Student: The target is the Na+-translocating membrane potential-generating system MpsC domain-containing protein from Bacillales, possibly just one domain of it: MDQSFKKKLSILYNEINKEMFNVGVQSQKIYTIENQALIYAKINRLPVFNMLGEERKELLLSLESAVASSFKNLLKERIEATFNMPVTAVFKDYDPGTGYICTVISFDKTLTK

The starting binder is an antibody Fv: VH: EVQLQQSGAELVKPGASVKLSCTASGFDFEDVSVHWVKQRPEKGLEWIGRILPYNGETKYDPKFQDKATITADTSSNTAYLQLSSLTSEDTAVYYCAGQLDVPTIYWGQGTTLTVSS VL: DIQMTQSPASLSASVGETVTITCRASGNIGMLLAWYQQKQGKSPQLLVYNVKSLTDGVPSRFSGSGSGTQYSLKINSLQPEDFGSYYCQHLGFRGNTFGGGTKLEIK

Computed backbone of the complex, before any changes:
């Protein structure tokens, strides 16, 4: 998969972040390995999540899970529509201590050739 | 030069089947989705379905699920639309379109199908 | 499946006028909306994708807008070459539907 794929994916990922969180990512790097694209990004956490105290921890985890699920669904939909390829899986994890997100998108064919 | 060349006009009888073709040149056939679109006289565009040539996956509008079969042959860069049990309602111009990505869409010239007794 | 309701079905306007064509989806289609122009006897041509992005070579007098289920194509300062039919399309990987079309006639 060429630089055009990585550039389009980078733009699309950033646009979804703006739509959901009203702010894009601080930085991102995209890698392709066989049938997978990995997006490693630094984000700003929404201030409202920082305002919830420890007594609301279970509510915060549930909200973040729901937000992540919605993000993954929107990302899958837009990638499939943009690139004409089925997305077979989306994995996403966030490290709140550092602000990094790792997103892995699996496709049904090799991206690099 | 990118081109989608469709087969010539067809005149067929009700109850028959027909297979229309769409041959691509000037781009990698395995990188596109191939769509088929129906347009009856004085009517709008109707999406029939599409195929991904590289894996053979198809999707159809439910209205055409039992009418149309879309196939592709990557060795000849050709997609096909087969229409079965033809009636006068199938008289239309049929377009193929090759979509490389969202803003990059190439259209064939259309094939006129006439179903007449 | 998503149904697309496009209006008006036909529209007459003079050169220099501004017109708006609307399209309503039966469910939320988000950014997956395109607009096509078709001249009589010709294949359709993509004008707008992702709601408001213009295809290369499309004049800036065309603009798309909308979100959710309501979308519009606006043509400012109509020119003679804008005569033809216009279609909205839900352009998704999992499903596609055209609107009924709008025939734009220049007075």

Where do they meet?

Tutor: All structures and binding effects here are computed predictions, with none measured. Antibody residues carry HC or LC, for heavy or light chain, and are numbered sequentially along each chain shown. Residues without a prefix are the target's.

The site spans helices and loops. On the helices, LC M31, LC L32 and LC R94 meet R78, E77 and E80, while HC D101 and HC V102 reach K8 and T82. On the loops, HC S33 and the CDR-H3 backbone hold N84, HC Y54 and HC N55 hydrogen-bond to D108, and HC D31 pairs with K109. LC F93 straddles both regions.

Student: What happens with HC E57D and LC G30N?

Tutor: The variant is predicted to bind better and becomes the running best. LC G30, in CDR-L1, has no lasting contact. Asparagine rests against L74 and hydrogen-bonds to its backbone, to E77 and to R78. Meanwhile HC D57 gives up a faint touch on P86, and HC V102 stops packing against T82. An amide both donates and accepts hydrogen bonds, which plausibly suits this patch of mixed charge, but neither edit is tested alone.

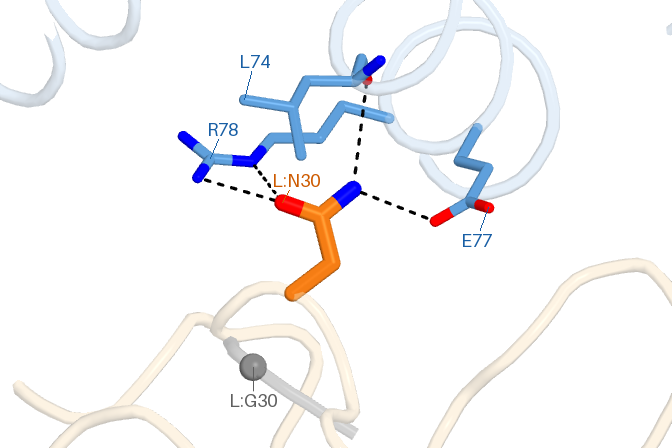
LC G30N beside L74, E77 and R78, with the old side chain gray, the new one orange and target residues blue. In every panel, a dashed line is a polar contact in that particular model; some don't hold up in repeat predictions, and the text doesn't count them.

Student: What about HC Y54W with LC F93D?

Tutor: Predicted binding is far worse, so both are dropped. HC Y54, in CDR-H2, bonds to D108 and lies against it and K109. LC F93, in CDR-L3, covers E80, A81, N84, M85 and P86. The variant cannot be placed reliably, so its contacts are unknown. Tryptophan may be too bulky, and aspartate may be repelled by E80.

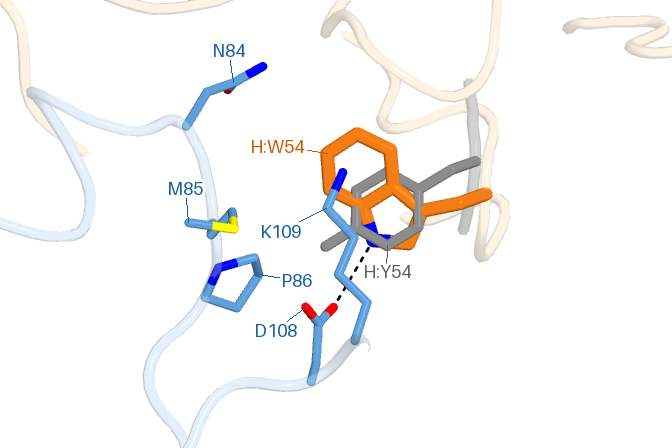
HC Y54W with target N84, M85, P86, D108 and K109.

Student: And HC D101T?

Tutor: This one is predicted to bind better and is carried forward. The CDR-H3 aspartate forms a salt bridge with K8, whereas threonine nestles against K8, T82 and F83. Next door, HC V102 gains a backbone hydrogen bond to K8 and recovers its packing against T82. A snug fit by a small, partly nonpolar side chain seems worth more here than the charge pair.

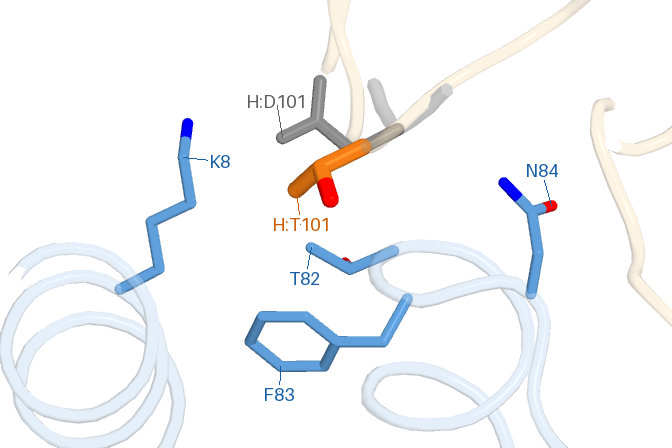
HC D101T with target K8, T82, F83 and N84.

Student: How do HC V102A and HC P103D fare?

Tutor: Together they are predicted to bind worse, and the running best stands. HC P103 only grazes K8, while aspartate makes a salt bridge to it. HC A102 still holds T82 but loses the backbone bond to K8, and HC T101 loses its packing against K8, T82 and F83. The new bridge apparently fails to make up for a looser CDR-H3.

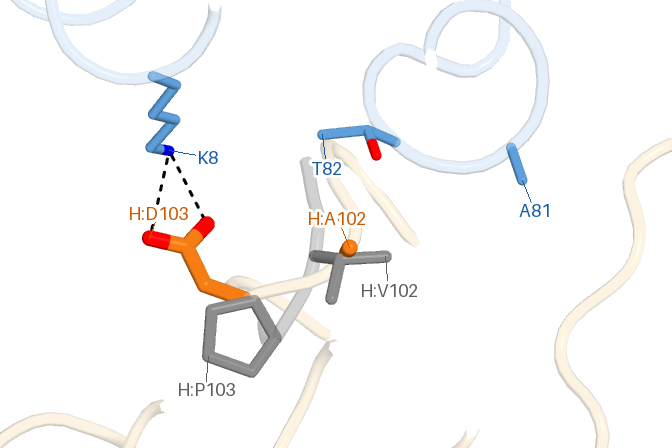
HC V102A and HC P103D with target K8, A81 and T82.

Student: What does LC L91W do?

Tutor: Predicted binding hardly changes, so leucine stays. This CDR-L3 leucine just brushes A81, and tryptophan presses against it more fully. Alanine offers little surface to bury, which may be why the larger ring earns nothing.

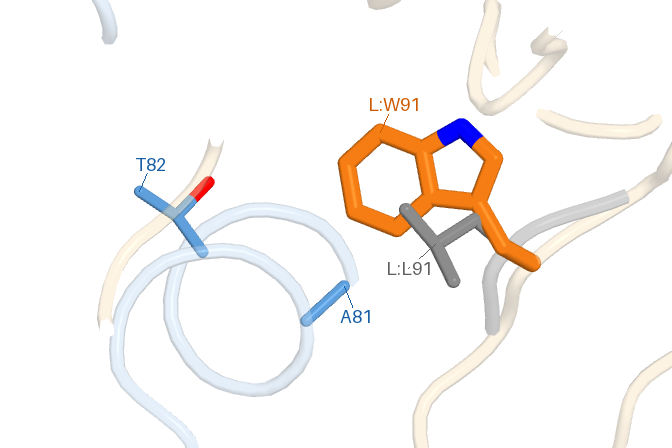
LC L91W beside target A81 and T82.

Student: And HC Y54F?

Tutor: It is predicted to bind far worse and is discarded. Phenylalanine keeps the ring that lies against D108 and K109 but lacks tyrosine's hydroxyl. That suggests the hydrogen bond to D108 matters in this design, although the variant yields no trustworthy arrangement in which to check.

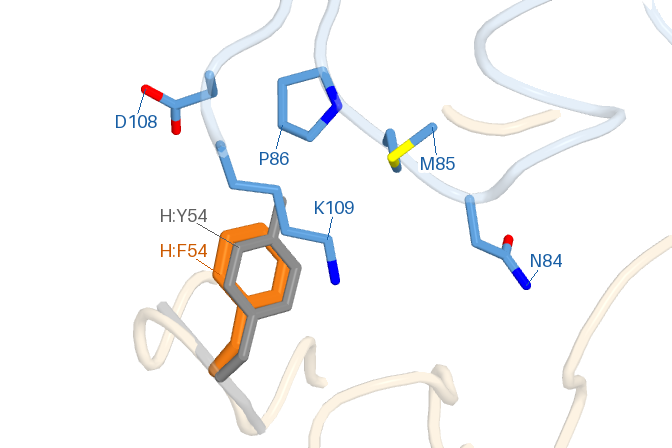
HC Y54F with target N84, M85, P86, D108 and K109.

Student: What comes of HC S33E?

Tutor: Far worse predicted binding, so serine remains. In CDR-H1, it sits against N84 and hydrogen-bonds to it. With glutamate, the antibody's placement is uncertain. A long, charged side chain probably cannot fit where N84 also meets the CDR-H3 backbone.

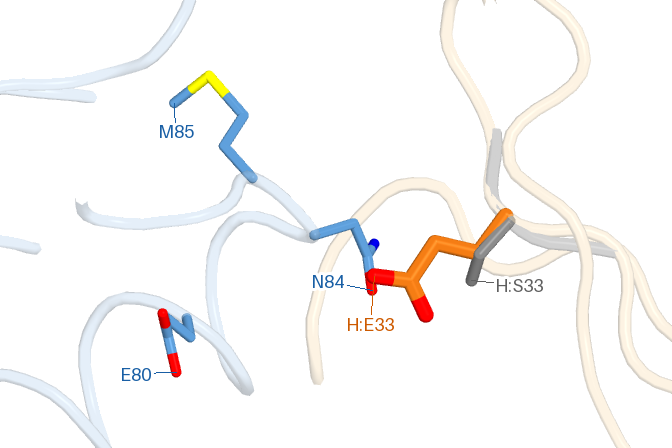
HC S33E, overlaid on the earlier design's pose, with target E80, N84 and M85.

Student: How about HC N55E with LC R94K?

Tutor: The pair is predicted to bind worse and is not kept. HC N55 hydrogen-bonds to D108, whereas glutamate sets a negative charge beside that acid. LC K94 escapes arginine's closeness to the positive K76, but the salt bridge with E80 fades to a slight touch. HC Y54 also loses its bond to D108, and packing lapses between HC S33 and N84 and between HC L52 and P86. Either the repulsion or the missing bridge could be responsible.

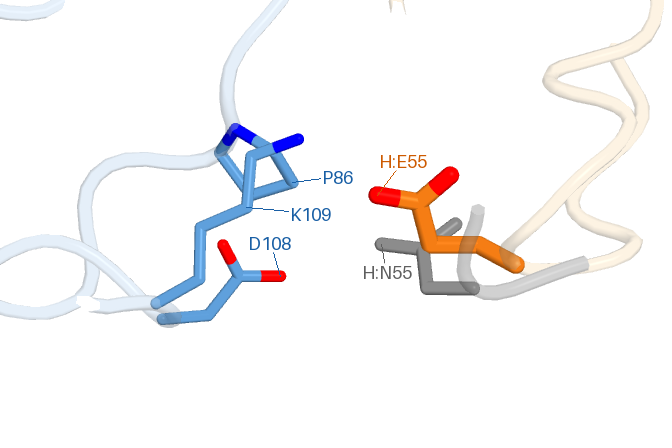
HC N55E with target P86, D108 and K109.

Student: And LC M31Q?

Tutor: It is predicted to bind about as well, and methionine is retained. Both side chains lie against R78 from CDR-L1. Their similar length and flexibility may matter more than their polarity.

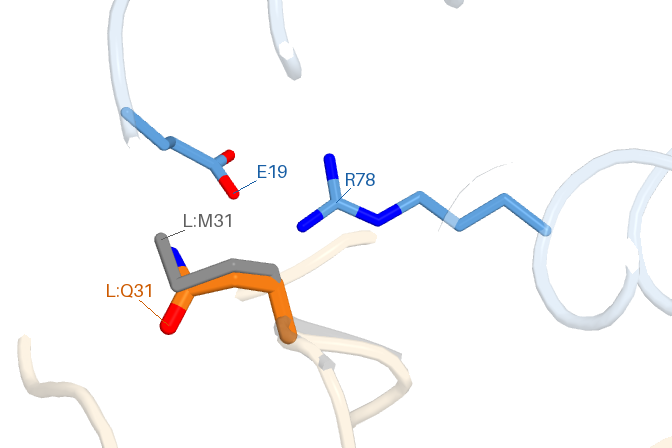
LC M31Q with target E19 and R78.

Student: What happens with HC S33K plus HC Y54W?

Tutor: The prediction is far worse binding, and neither is adopted. The original residues hold N84, D108 and K109, and no dependable complex emerges for their replacements. Both edits add bulk at close contacts, so crowding is plausible, but their effects cannot be separated.

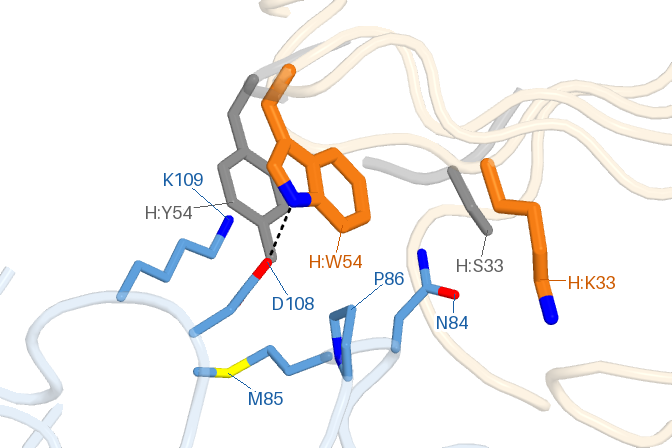
HC Y54W and HC S33K with target N84, M85, P86, D108 and K109.

Student: And HC Y54S with HC V102A?

Tutor: This variant is also predicted to bind far worse and is set aside. Serine loses tyrosine's hold on D108 and K109, while HC A102 keeps T82 but loses its bond to K8. The HC N55 bond to D108 goes too, as does the packing of HC S33 against N84 and HC L52 against P86. LC L32 gains contact with E77 and LC N50 bonds to T82, apparently without compensating.

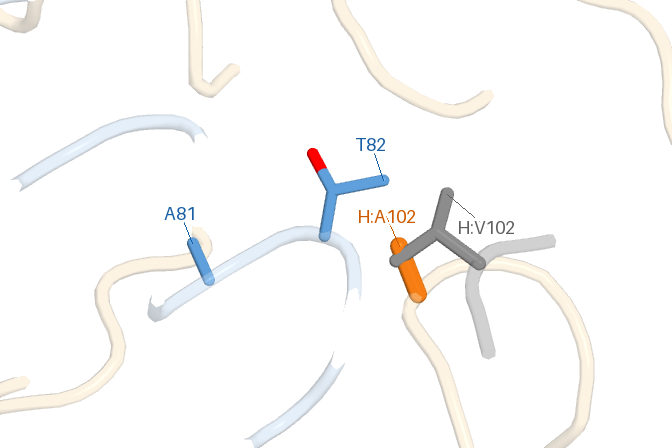
HC V102A beside target A81 and T82.

Student: What do LC S53H and LC L91A give?

Tutor: They give a variant predicted to bind better, the new running best. LC S53, in CDR-L2, has no stable partner, but histidine reaches E15 and hydrogen-bonds to it. LC A91 skims A81 much as leucine does. The added bond to an acid is the visible explanation, though the smaller residue in CDR-L3 may also contribute.

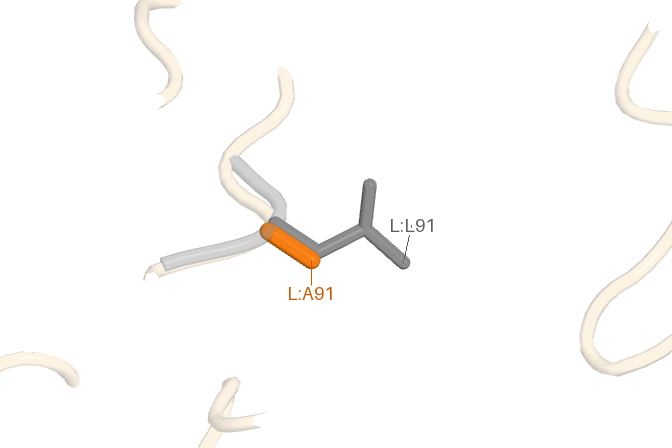
LC L91A, with no target residue near enough to draw.

Student: How about HC P103D with LC T55A?

Tutor: Predicted binding is about level, so the running best is unchanged. Aspartate again turns a faint touch on K8 into a salt bridge, and LC N30 gains packing against E77. In exchange, HC T101 comes away from T82 and F83, and HC V102 loses its bond to K8. LC position 55 has no persistent target contact with either residue.

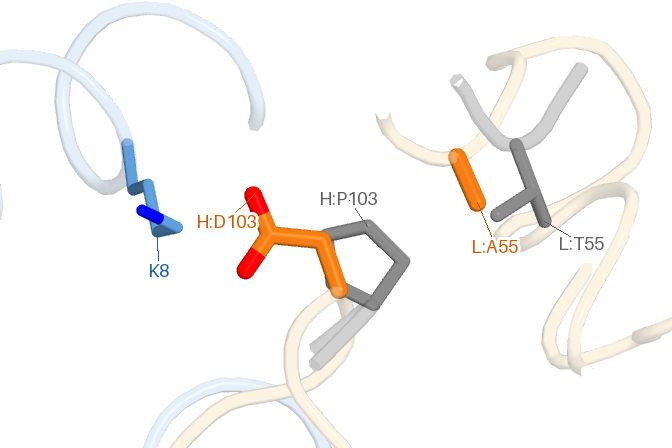
HC P103D and LC T55A with target K8.

Student: And HC P103D alone?

Tutor: It too is predicted to bind about the same, and proline stays. The K8 salt bridge appears while HC T101 loses its packing against K8, T82 and F83, which looks like an even trade. This hints that HC V102A contributed to the earlier decline when paired with it, though the light chain has since changed.

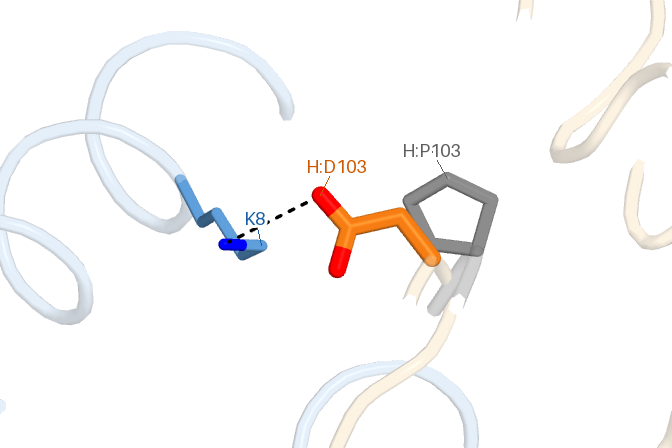
HC P103D beside target K8.

Student: What do HC Y54S and HC V102A do on the present running best?

Tutor: Here they are predicted to bind about equally well, and are not carried forward. Serine again leaves D108 and K109, and alanine keeps T82 without the bond to K8. HC S33, HC L52 and HC N55 suffer the same losses as before, and LC N50 again bonds to T82. The contacts do not explain why the large penalty disappears. LC S53H and LC L91A may make the design less dependent on the tyrosine.

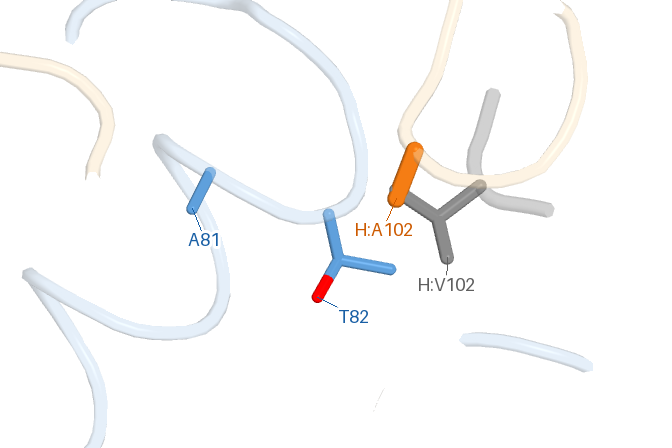
HC V102A with target A81 and T82.

Student: What about HC V34I and LC L33V?

Tutor: There is no appreciable change in predicted binding, and neither is kept. These positions, in CDR-H1 and CDR-L1, make no sustained contact with the target before or after. Such conservative swaps probably leave both loops much as they are.

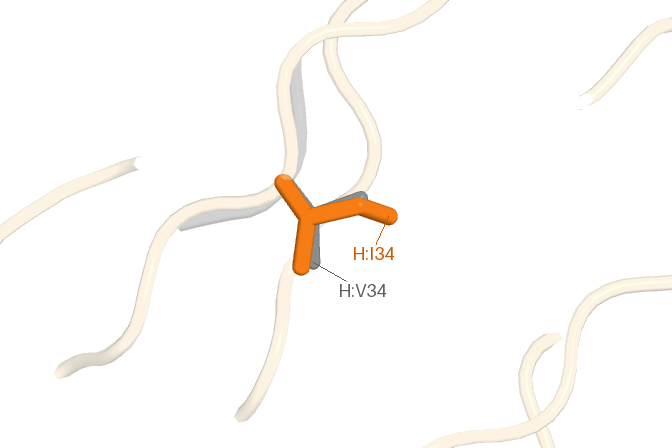
HC V34I, with no target residue close enough to show.

Student: And HC L100V with LC A91D?

Tutor: That variant is predicted to bind worse, so both are rejected. HC V100 preserves leucine's backbone bond to N84, and LC D91 still only brushes A81, but HC T101 loses its packing against T82. Valine's branching may shift CDR-H3, or aspartate may be costly to shield from water without a partner.

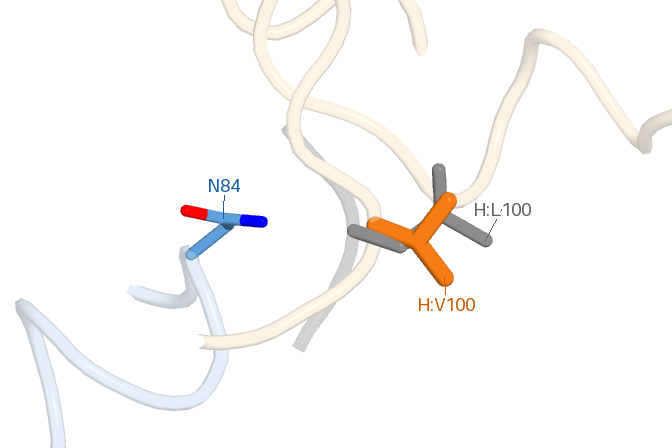
HC L100V beside target N84.

Student: How do LC L32M and LC F93L fare?

Tutor: Predicted binding is much the same, and the running best holds. LC L32 lies against R78 and A81, and methionine against E77 and R78. LC L93 retains E80 and N84 but gives up phenylalanine's reach to A81, M85 and P86. A smaller hydrophobic residue seems adequate there, at least alongside the methionine.

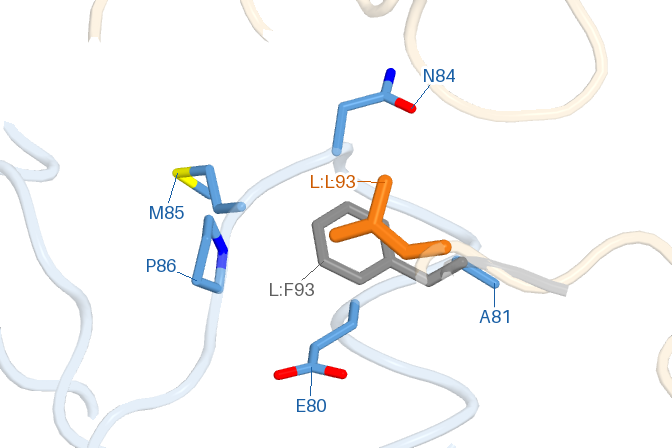
LC F93L with target E80, A81, N84, M85 and P86.

Student: Which design is best overall?

Tutor: The one carrying HC E57D, HC D101T, LC G30N, LC S53H and LC L91A. It is predicted to bind far better than the start, with a confidently modelled interface: VH: EVQLQQSGAELVKPGASVKLSCTASGFDFEDVSVHWVKQRPEKGLEWIGRILPYNGDTKYDPKFQDKATITADTSSNTAYLQLSSLTSEDTAVYYCAGQLTVPTIYWGQGTTLTVSS VL: DIQMTQSPASLSASVGETVTITCRASGNINMLLAWYQQKQGKSPQLLVYNVKHLTDGVPSRFSGSGSGTQYSLKINSLQPEDFGSYYCQHAGFRGNTFGGGTKLEIK

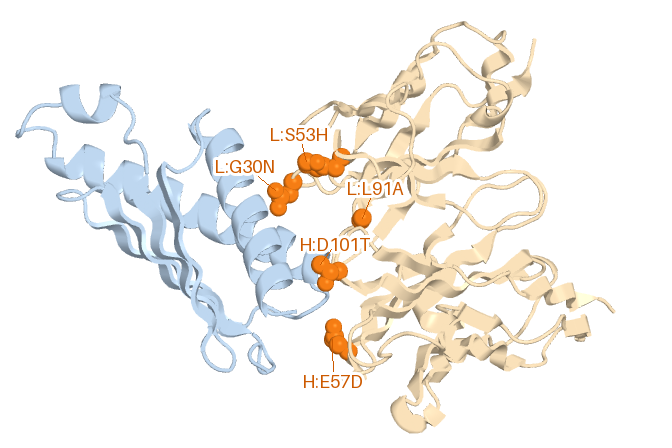
The whole final complex, with the target pale blue, the binder pale orange and side chains that differ from the start as orange spheres.

Student: So what does this target want from a binder?

Tutor: Along the helices, the predictions favor close packing and hydrogen bonds. The clearest case is HC T101, small and uncharged, against K8, T82 and F83, with HC V102 beside it. They also favor polar side chains that reach a partner, LC N30 at L74, E77 and R78 and LC H53 at E15, although each arrives with a companion edit.

At the loops, they favor a small HC S33 next to N84 and neutral hydrogen-bond donors, HC Y54 and HC N55, facing D108, though the need for tyrosine depends on the rest of the design. They support a hydrophobic residue at LC 93, and the best design retains the salt bridges from HC D31 to K109 and LC R94 to E80. LC 31 and LC 32 tolerate the similarly sized replacements tried.

The predictions argue against long, charged residues at HC 33 and other aromatics at HC 54. From paired edits only, they also discourage acids at HC 55, LC 91 and LC 93. A salt bridge to K8 brings no predicted gain when it costs the packing around T82 and F83.